Researcher: What surface does the binder cover on this nucleotidyltransferase domain-containing protein from a Micrarchaeota archaeon?

The target sequence is: MGEKQTKEAVKMLRTFYRKITKKFRITNIFLVGSCARGEALKSHSDIDAIVISDDFKDMKPIFRIRELVKFWDWSTGIDLIPLTKEEFERKKKGINILSAMMKEGYIKIV

The starting 84-residue minibinder is: SEEKKRELLERYIKLLRKTMKEMEGESRRKKRNFARNAIKYLREEMEEQGFSEEEFREIKEELIKQYKELAEELKEKARRRRAQ

This is the structural model for those sequences.
Amino acid sequence: MGEKQTKEAVKMLRTFYRKITKKFRITNIFLVGSCARGEALKSHSDIDAIVISDDFKDMKPIFRIRELVKFWDWSTGIDLIPLTKEEFERKKKGINILSAMMKEGYIKIV
Amino acid sequence: SEEKKRELLERYIKLLRKTMKEMEGESRRKKRNFARNAIKYLREEMEEQGFSEEEFREIKEELIKQYKELAEELKEKARRRRAQ
Repeated sequence: MGEKQTKEAVKMLRTFYRKITKKFRITNIFLVGSCARGEALKSHSDIDAIVISDDFKDMKPIFRIRELVKFWDWSTGIDLIPLTKEEFERKKKGINILSAMMKEGYIKIV
Repeated sequence: SEEKKRELLERYIKLLRKTMKEMEGESRRKKRNFARNAIKYLREEMEEQGFSEEEFREIKEELIKQYKELAEELKEKARRRRAQ
């Protein structure tokens, strides 16, 4: 399961990246979670993605989500973690779910 | 506190209503993705404020209820506009 699901997630996220760069200057996108670790089960796994852009600076997280999900055209669910670069670096250094996911394994999409 | 819990719920309901109206023309799948992600951020905010898992579950259930009611309202409004 895992390798095929991971390859599909990477392909979806690369296409997603091309769509959202029309609106946002994207610094990075990281695939995290079970899909990044090759452990995804097709019927039970959503895609977890960190999306980094400084264009999010004055946007509350819920509005970041609203804008990004408009570009997600796949039936596969996506869990979006939209952060500025400063927010990402701060969370990466702390003790939290994001830092744990990064330590467990990620794939750099861009 | 119960007051802080209520204020949080009201803020998320307001944001959900505004956002769902702005997404009226979007697919059901995109609206569902928005709602699911919003619930995850609600959980994070409630954890930071010290709310219990049971308190989160209560707020989540009310928010889901409000989402379902709004979704039906928007479907009916869209149907009427097409019939005109």

Modeller: Its first two helices cover a target helix bearing Ile62, Phe63, Ile65, Arg66, Val69 and Lys70, the following loop, and an acidic patch around Asp46 and Asp79. All structures and binding outcomes here come from computation, not experiment.

Researcher: What does Glu22Arg do to the binder?

Modeller: It is predicted to weaken binding. Glu22, in helix 1, forms a salt bridge with the target's Arg66. Arginine probably turns that attraction into repulsion, and the variant has no reliable placement.

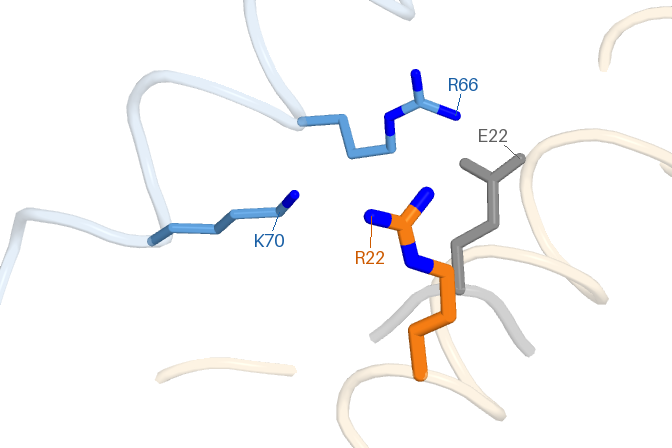
Glu22Arg near Arg66 and Lys70, with the old side chain gray, the new one orange and target residues blue. In every panel, a dashed line is a polar contact in that particular model; the text goes by what most predictions agree on, which may be fewer bonds.

Researcher: And Lys30Tyr?

Modeller: Predicted binding is about the same. Lys30, in helix 2, packs against the target's Lys70, hydrogen-bonds to its backbone and pairs with Asp73. Tyrosine loses that salt bridge but packs on Val69 and Lys70 and bonds to Arg66's backbone. With new contacts elsewhere, that may compensate. Lys30 stays.

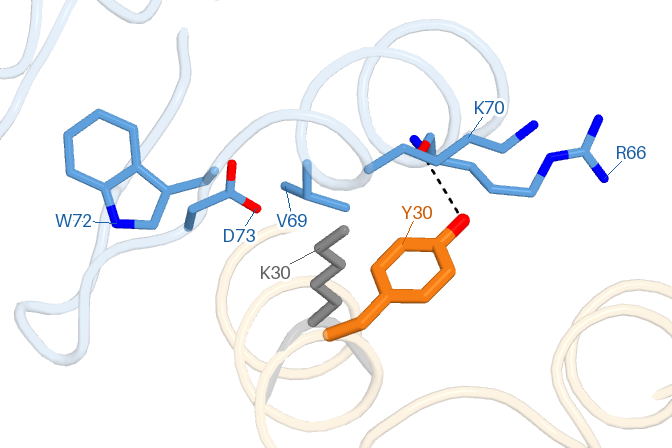
Lys30Tyr with target residues Arg66, Val69, Lys70 and Asp73.

Researcher: What about Lys30Leu?

Modeller: This variant is expected to be a weaker binder, and its pose is uncertain. Unlike lysine and tyrosine, leucine has no side-chain hydrogen-bond donor, which may be what this position needs.

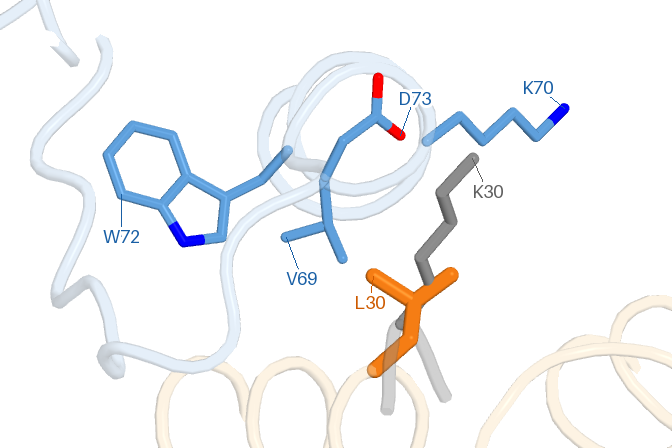
Lys30Leu with the target's Val69, Lys70 and Asp73.

Researcher: How does Lys40Met fare?

Modeller: It is predicted to weaken binding. Lys40, in helix 2, both packs and forms a salt bridge with the target's Asp79. Methionine is similarly long but uncharged, and no convincing complex emerges, suggesting that the charge matters.

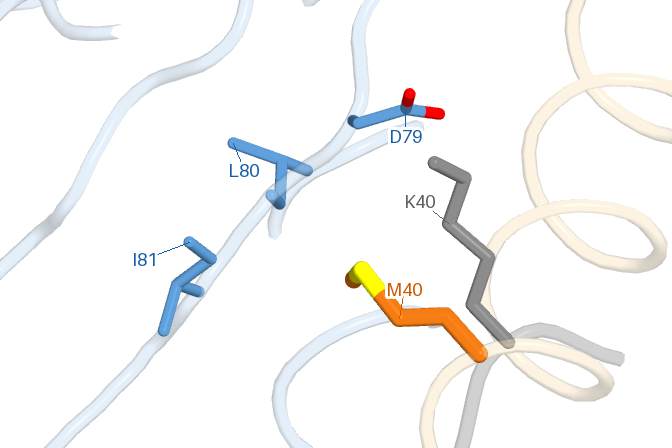
Lys40Met beside target residues Asp79, Leu80 and Ile81.

Researcher: What happens with Phe34Glu?

Modeller: A weaker binder is expected. Phe34, in helix 2, rests on the target's Ile62, Ile65 and Arg66. Burying a carboxylate against isoleucines is probably costly, even with arginine nearby, and the docking becomes unreliable.

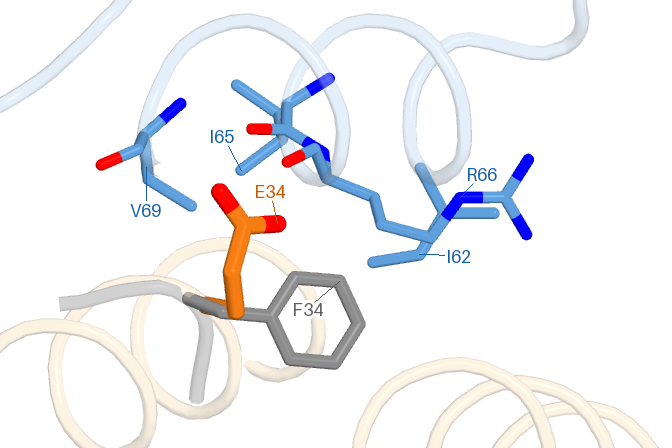
Phe34Glu laid onto the earlier design's pose, with the target's Ile62, Ile65 and Arg66.

Researcher: And the opposite charge, Phe34Lys?

Modeller: That too is predicted to weaken binding, again without a dependable pose. Both charges fare poorly, which points to the loss of the ring's broad, nonpolar surface.

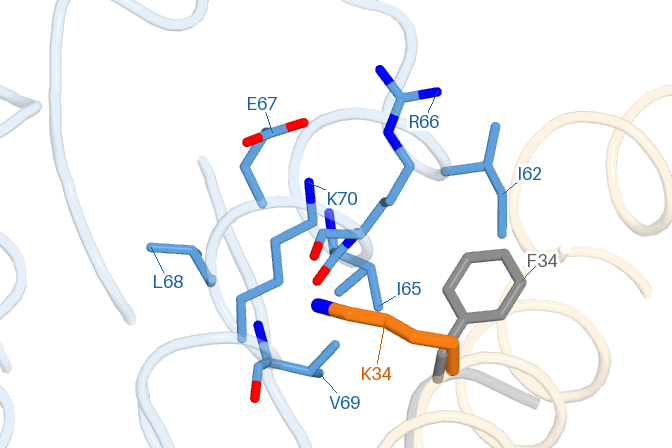
Phe34Lys laid onto the earlier design's pose, near the target's Ile62, Ile65 and Arg66.

Researcher: What about Ala38Val?

Modeller: It is predicted to strengthen binding. Ala38, in helix 2, only grazes the target's Ile62, whereas valine packs against it, plausibly filling a small hydrophobic gap. The binder's Lys40 also gains a salt bridge to Asp48, though its Tyr41 loses some packing. This becomes the best design so far.

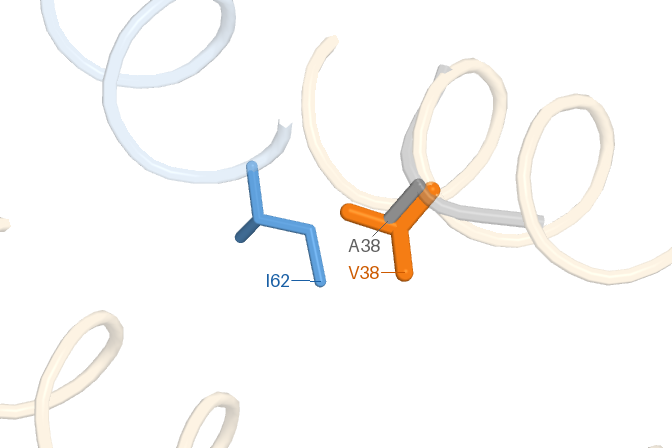
Ala38Val beside the target's Ile62.

Researcher: What does Arg36Pro do to that design?

Modeller: It is expected to make a much weaker binder. Arg36, in helix 2, forms salt bridges with the target's Asp46 and Asp79 and hydrogen-bonds to Ile78's backbone. Proline can do neither and probably distorts the helix. No trustworthy pose remains.

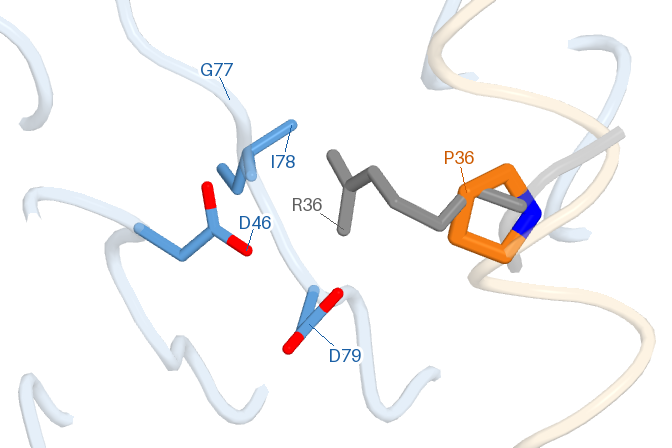
Arg36Pro with target residues Asp46, Gly77, Ile78 and Asp79.

Researcher: And Lys18Gln/Glu22Leu?

Modeller: The pair is predicted to weaken binding greatly, leaving the placement uncertain. In helix 1, Lys18 only brushes the target's Phe63, while Glu22 pairs with Arg66. Losing that salt bridge would fit the Glu22Arg result, but neither substitution is isolated here.

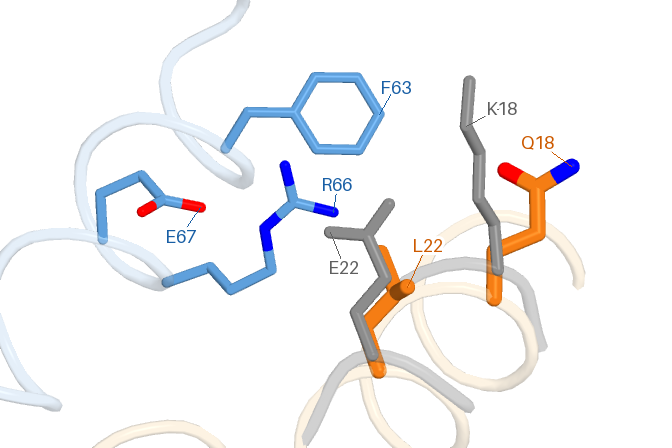
Lys18Gln/Glu22Leu near the target's Phe63, Arg66 and Glu67.

Researcher: How about Lys31Leu?

Modeller: Expected binding hardly changes. Neither side chain at this helix 2 position holds a contact with the target, and small packing shifts elsewhere seem to cancel. Lys31 stays.

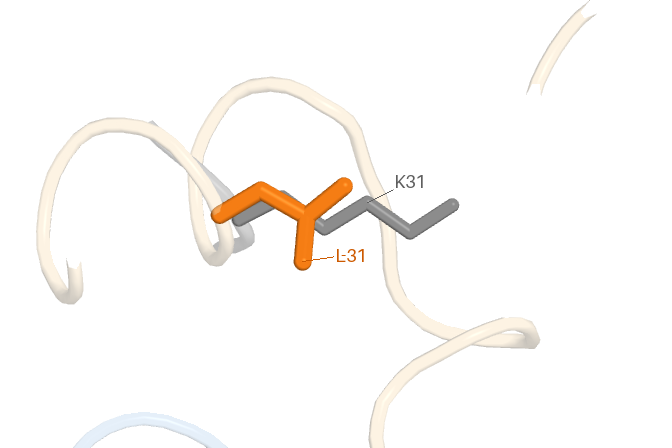
Lys31Leu, with no target residue close enough to draw.

Researcher: What does Val38His give?

Modeller: A far weaker binder is expected, with no well-defined pose. Valine packs on the target's Ile62, and histidine is probably too bulky or polar for that space. Alanine, valine and histidine together suggest room for only a modest hydrophobic group.

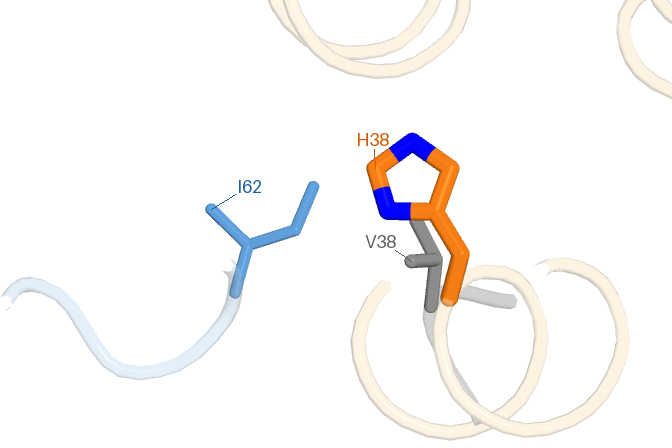
Val38His beside the target's Ile62.

Researcher: And Glu26Leu?

Modeller: It is predicted to strengthen binding greatly. Both side chains, in the loop between helices 1 and 2, pack on the target's Lys70. Leucine may better suit the hydrocarbon part of that lysine. The binder's Leu15 also reaches Lys60, and its Thr19 trades packing on Arg66 for a hydrogen bond, though these contacts don't fully explain so large a gain. It is now the best design so far.

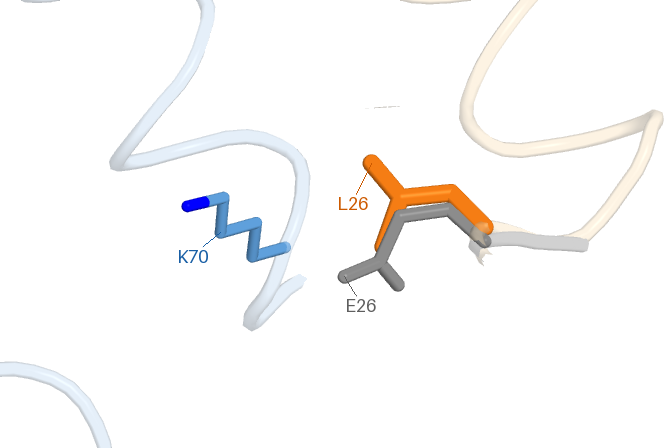
Glu26Leu next to the target's Lys70.

Researcher: What about Asn33Leu/Gln49Arg?

Modeller: This variant is expected to be a stronger binder and becomes the best design so far. In helix 2, Asn33 makes only glancing contact, whereas leucine packs on the target's nonpolar Val69, Trp72 and Ile78. The binder's Arg29 gains hydrogen bonds to the backbone of Trp72 and Trp74, while its Arg36 loses the one to Ile78. Position 49 has no lasting contact before or after, so leucine is the likelier cause, but the pair isn't separated.

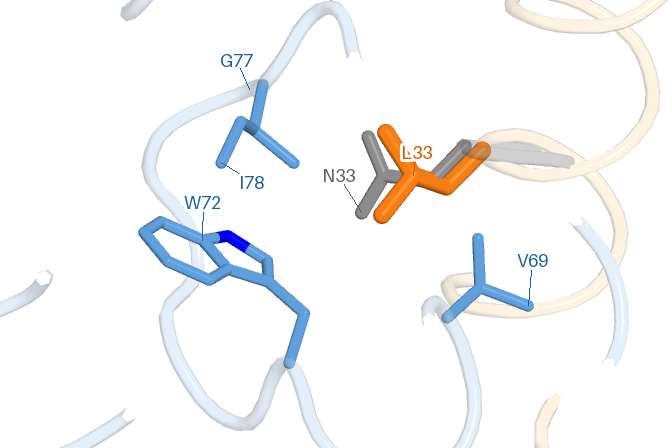
Asn33Leu with target residues Val69, Trp72, Gly77 and Ile78.

Researcher: What does the binder's Gln66His do?

Modeller: Predicted binding holds level. Neither residue at this helix 3 position engages the target steadily, and glutamine stays.

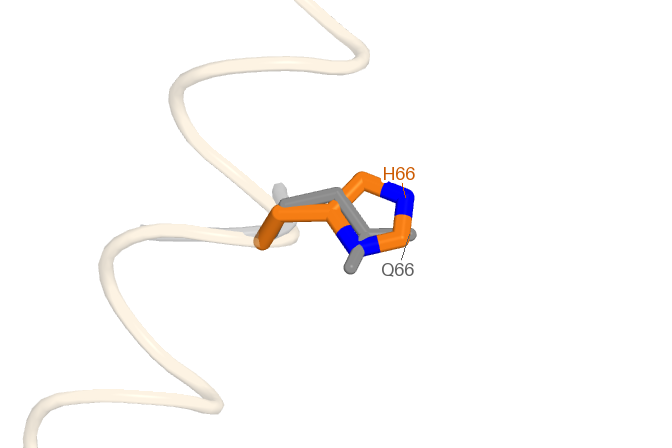
Gln66His, with no target residue near enough to show.

Researcher: And Lys68Arg?

Modeller: It makes no real difference to predicted binding and isn't kept. It preserves the charge at another helix 3 position without regular target contact.

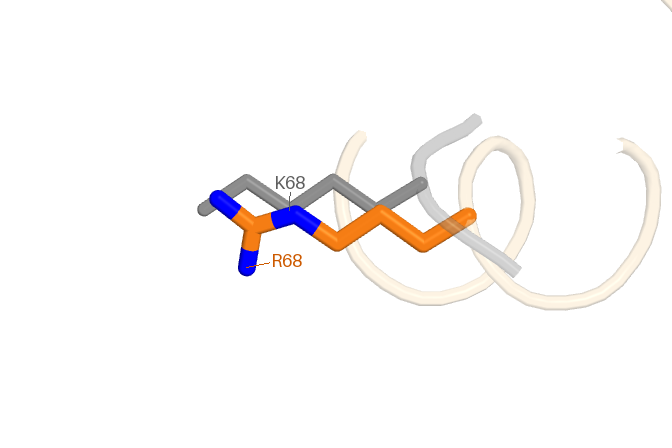
Lys68Arg, with no target residue within drawing range.

Researcher: How does Phe34Met/Glu47Asn fare?

Modeller: It is expected to be a much weaker binder. Methionine still touches the target's Ile62, Ile65 and Arg66, but the binder's Tyr12, Leu15 and Thr19 each lose a packing contact. At helix 2's position 47, asparagine gives up glutamate's faint touch on the target's Ile97. A flexible chain may support the interface less well than a ring, although either substitution could contribute.

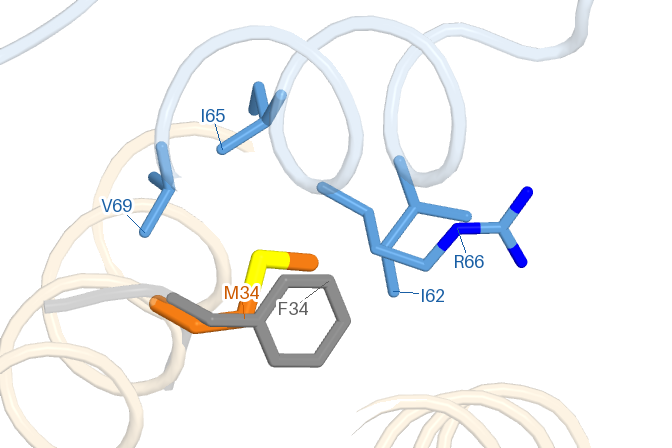
Phe34Met with the target's Ile62, Ile65, Arg66 and Val69.

Researcher: What about Glu47Arg?

Modeller: Predicted binding is essentially unchanged. Both side chains merely skim the target's Ile97, so charge seems unimportant here. Glu47 stays.

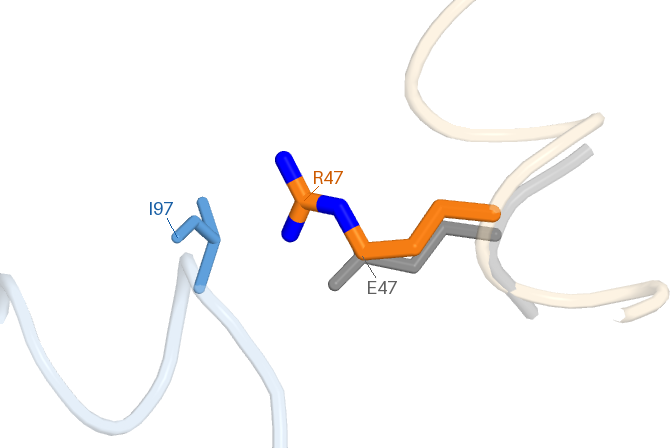
Glu47Arg near the target's Ile97.

Researcher: And Arg36Lys?

Modeller: It is expected to bind about as well. Lysine loses arginine's packing on the target's Asp46 and Gly77 but keeps the salt bridges to Asp46 and Asp79. Unlike proline, it preserves positive charge and suits a helix, which probably suffices. Arg36 stays.

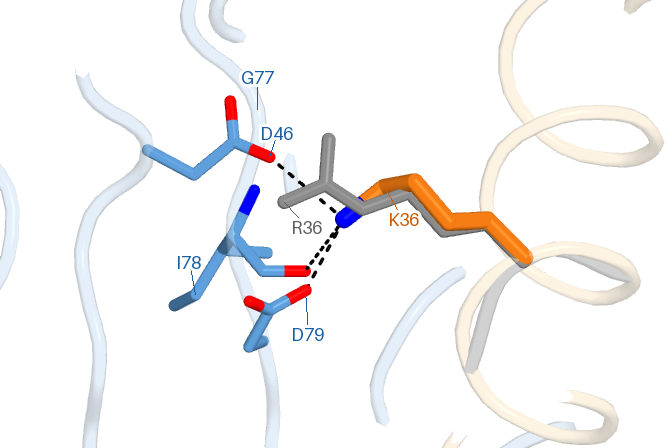
Arg36Lys with target residues Asp46, Gly77, Ile78 and Asp79.

Researcher: Which design is best overall?

Modeller: The one carrying Glu26Leu/Asn33Leu/Ala38Val/Gln49Arg. It is expected to be a far stronger binder than the start, with a confidently modelled interface.

Its sequence is: SEEKKRELLERYIKLLRKTMKEMEGLSRRKKRLFARNVIKYLREEMEERGFSEEEFREIKEELIKQYKELAEELKEKARRRRAQ

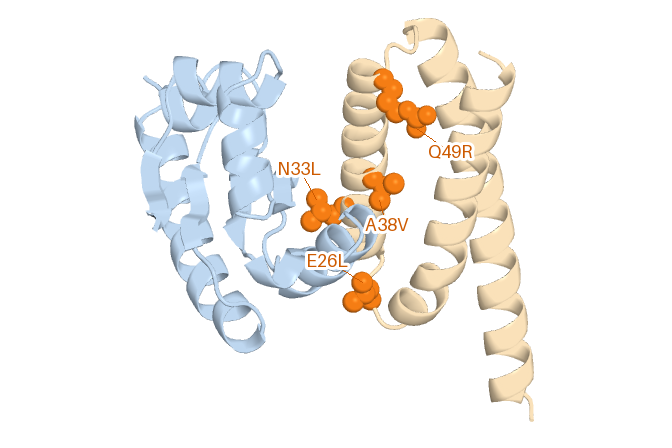
The final complex, with the target pale blue, the binder pale orange and side chains that differ from the start as orange spheres.

Researcher: So what does this target want from a binder?

Modeller: The predictions favor a hydrophobic center: the binder's Phe34 and compact Val38 against the target's Ile62, Leu33 against Val69, Trp72 and Ile78, and Leu26 against Lys70. Around it they favor complementary charges, with the binder's Glu22 facing Arg66, arginine or lysine at 36 facing Asp46 and Asp79, and Lys40 facing Asp48 and Asp79. Position 30 appears to need a hydrogen-bond donor, while the binder's Arg29 and Asn37 hold the target's backbone.

They disfavor charge at 34, a bulky polar group at 38, proline at 36, positive charge at 22, and purely nonpolar replacements at 30 or 40. Single substitutions at binder positions 31, 47, 66 and 68, which have little or no target contact, offer no predicted gain.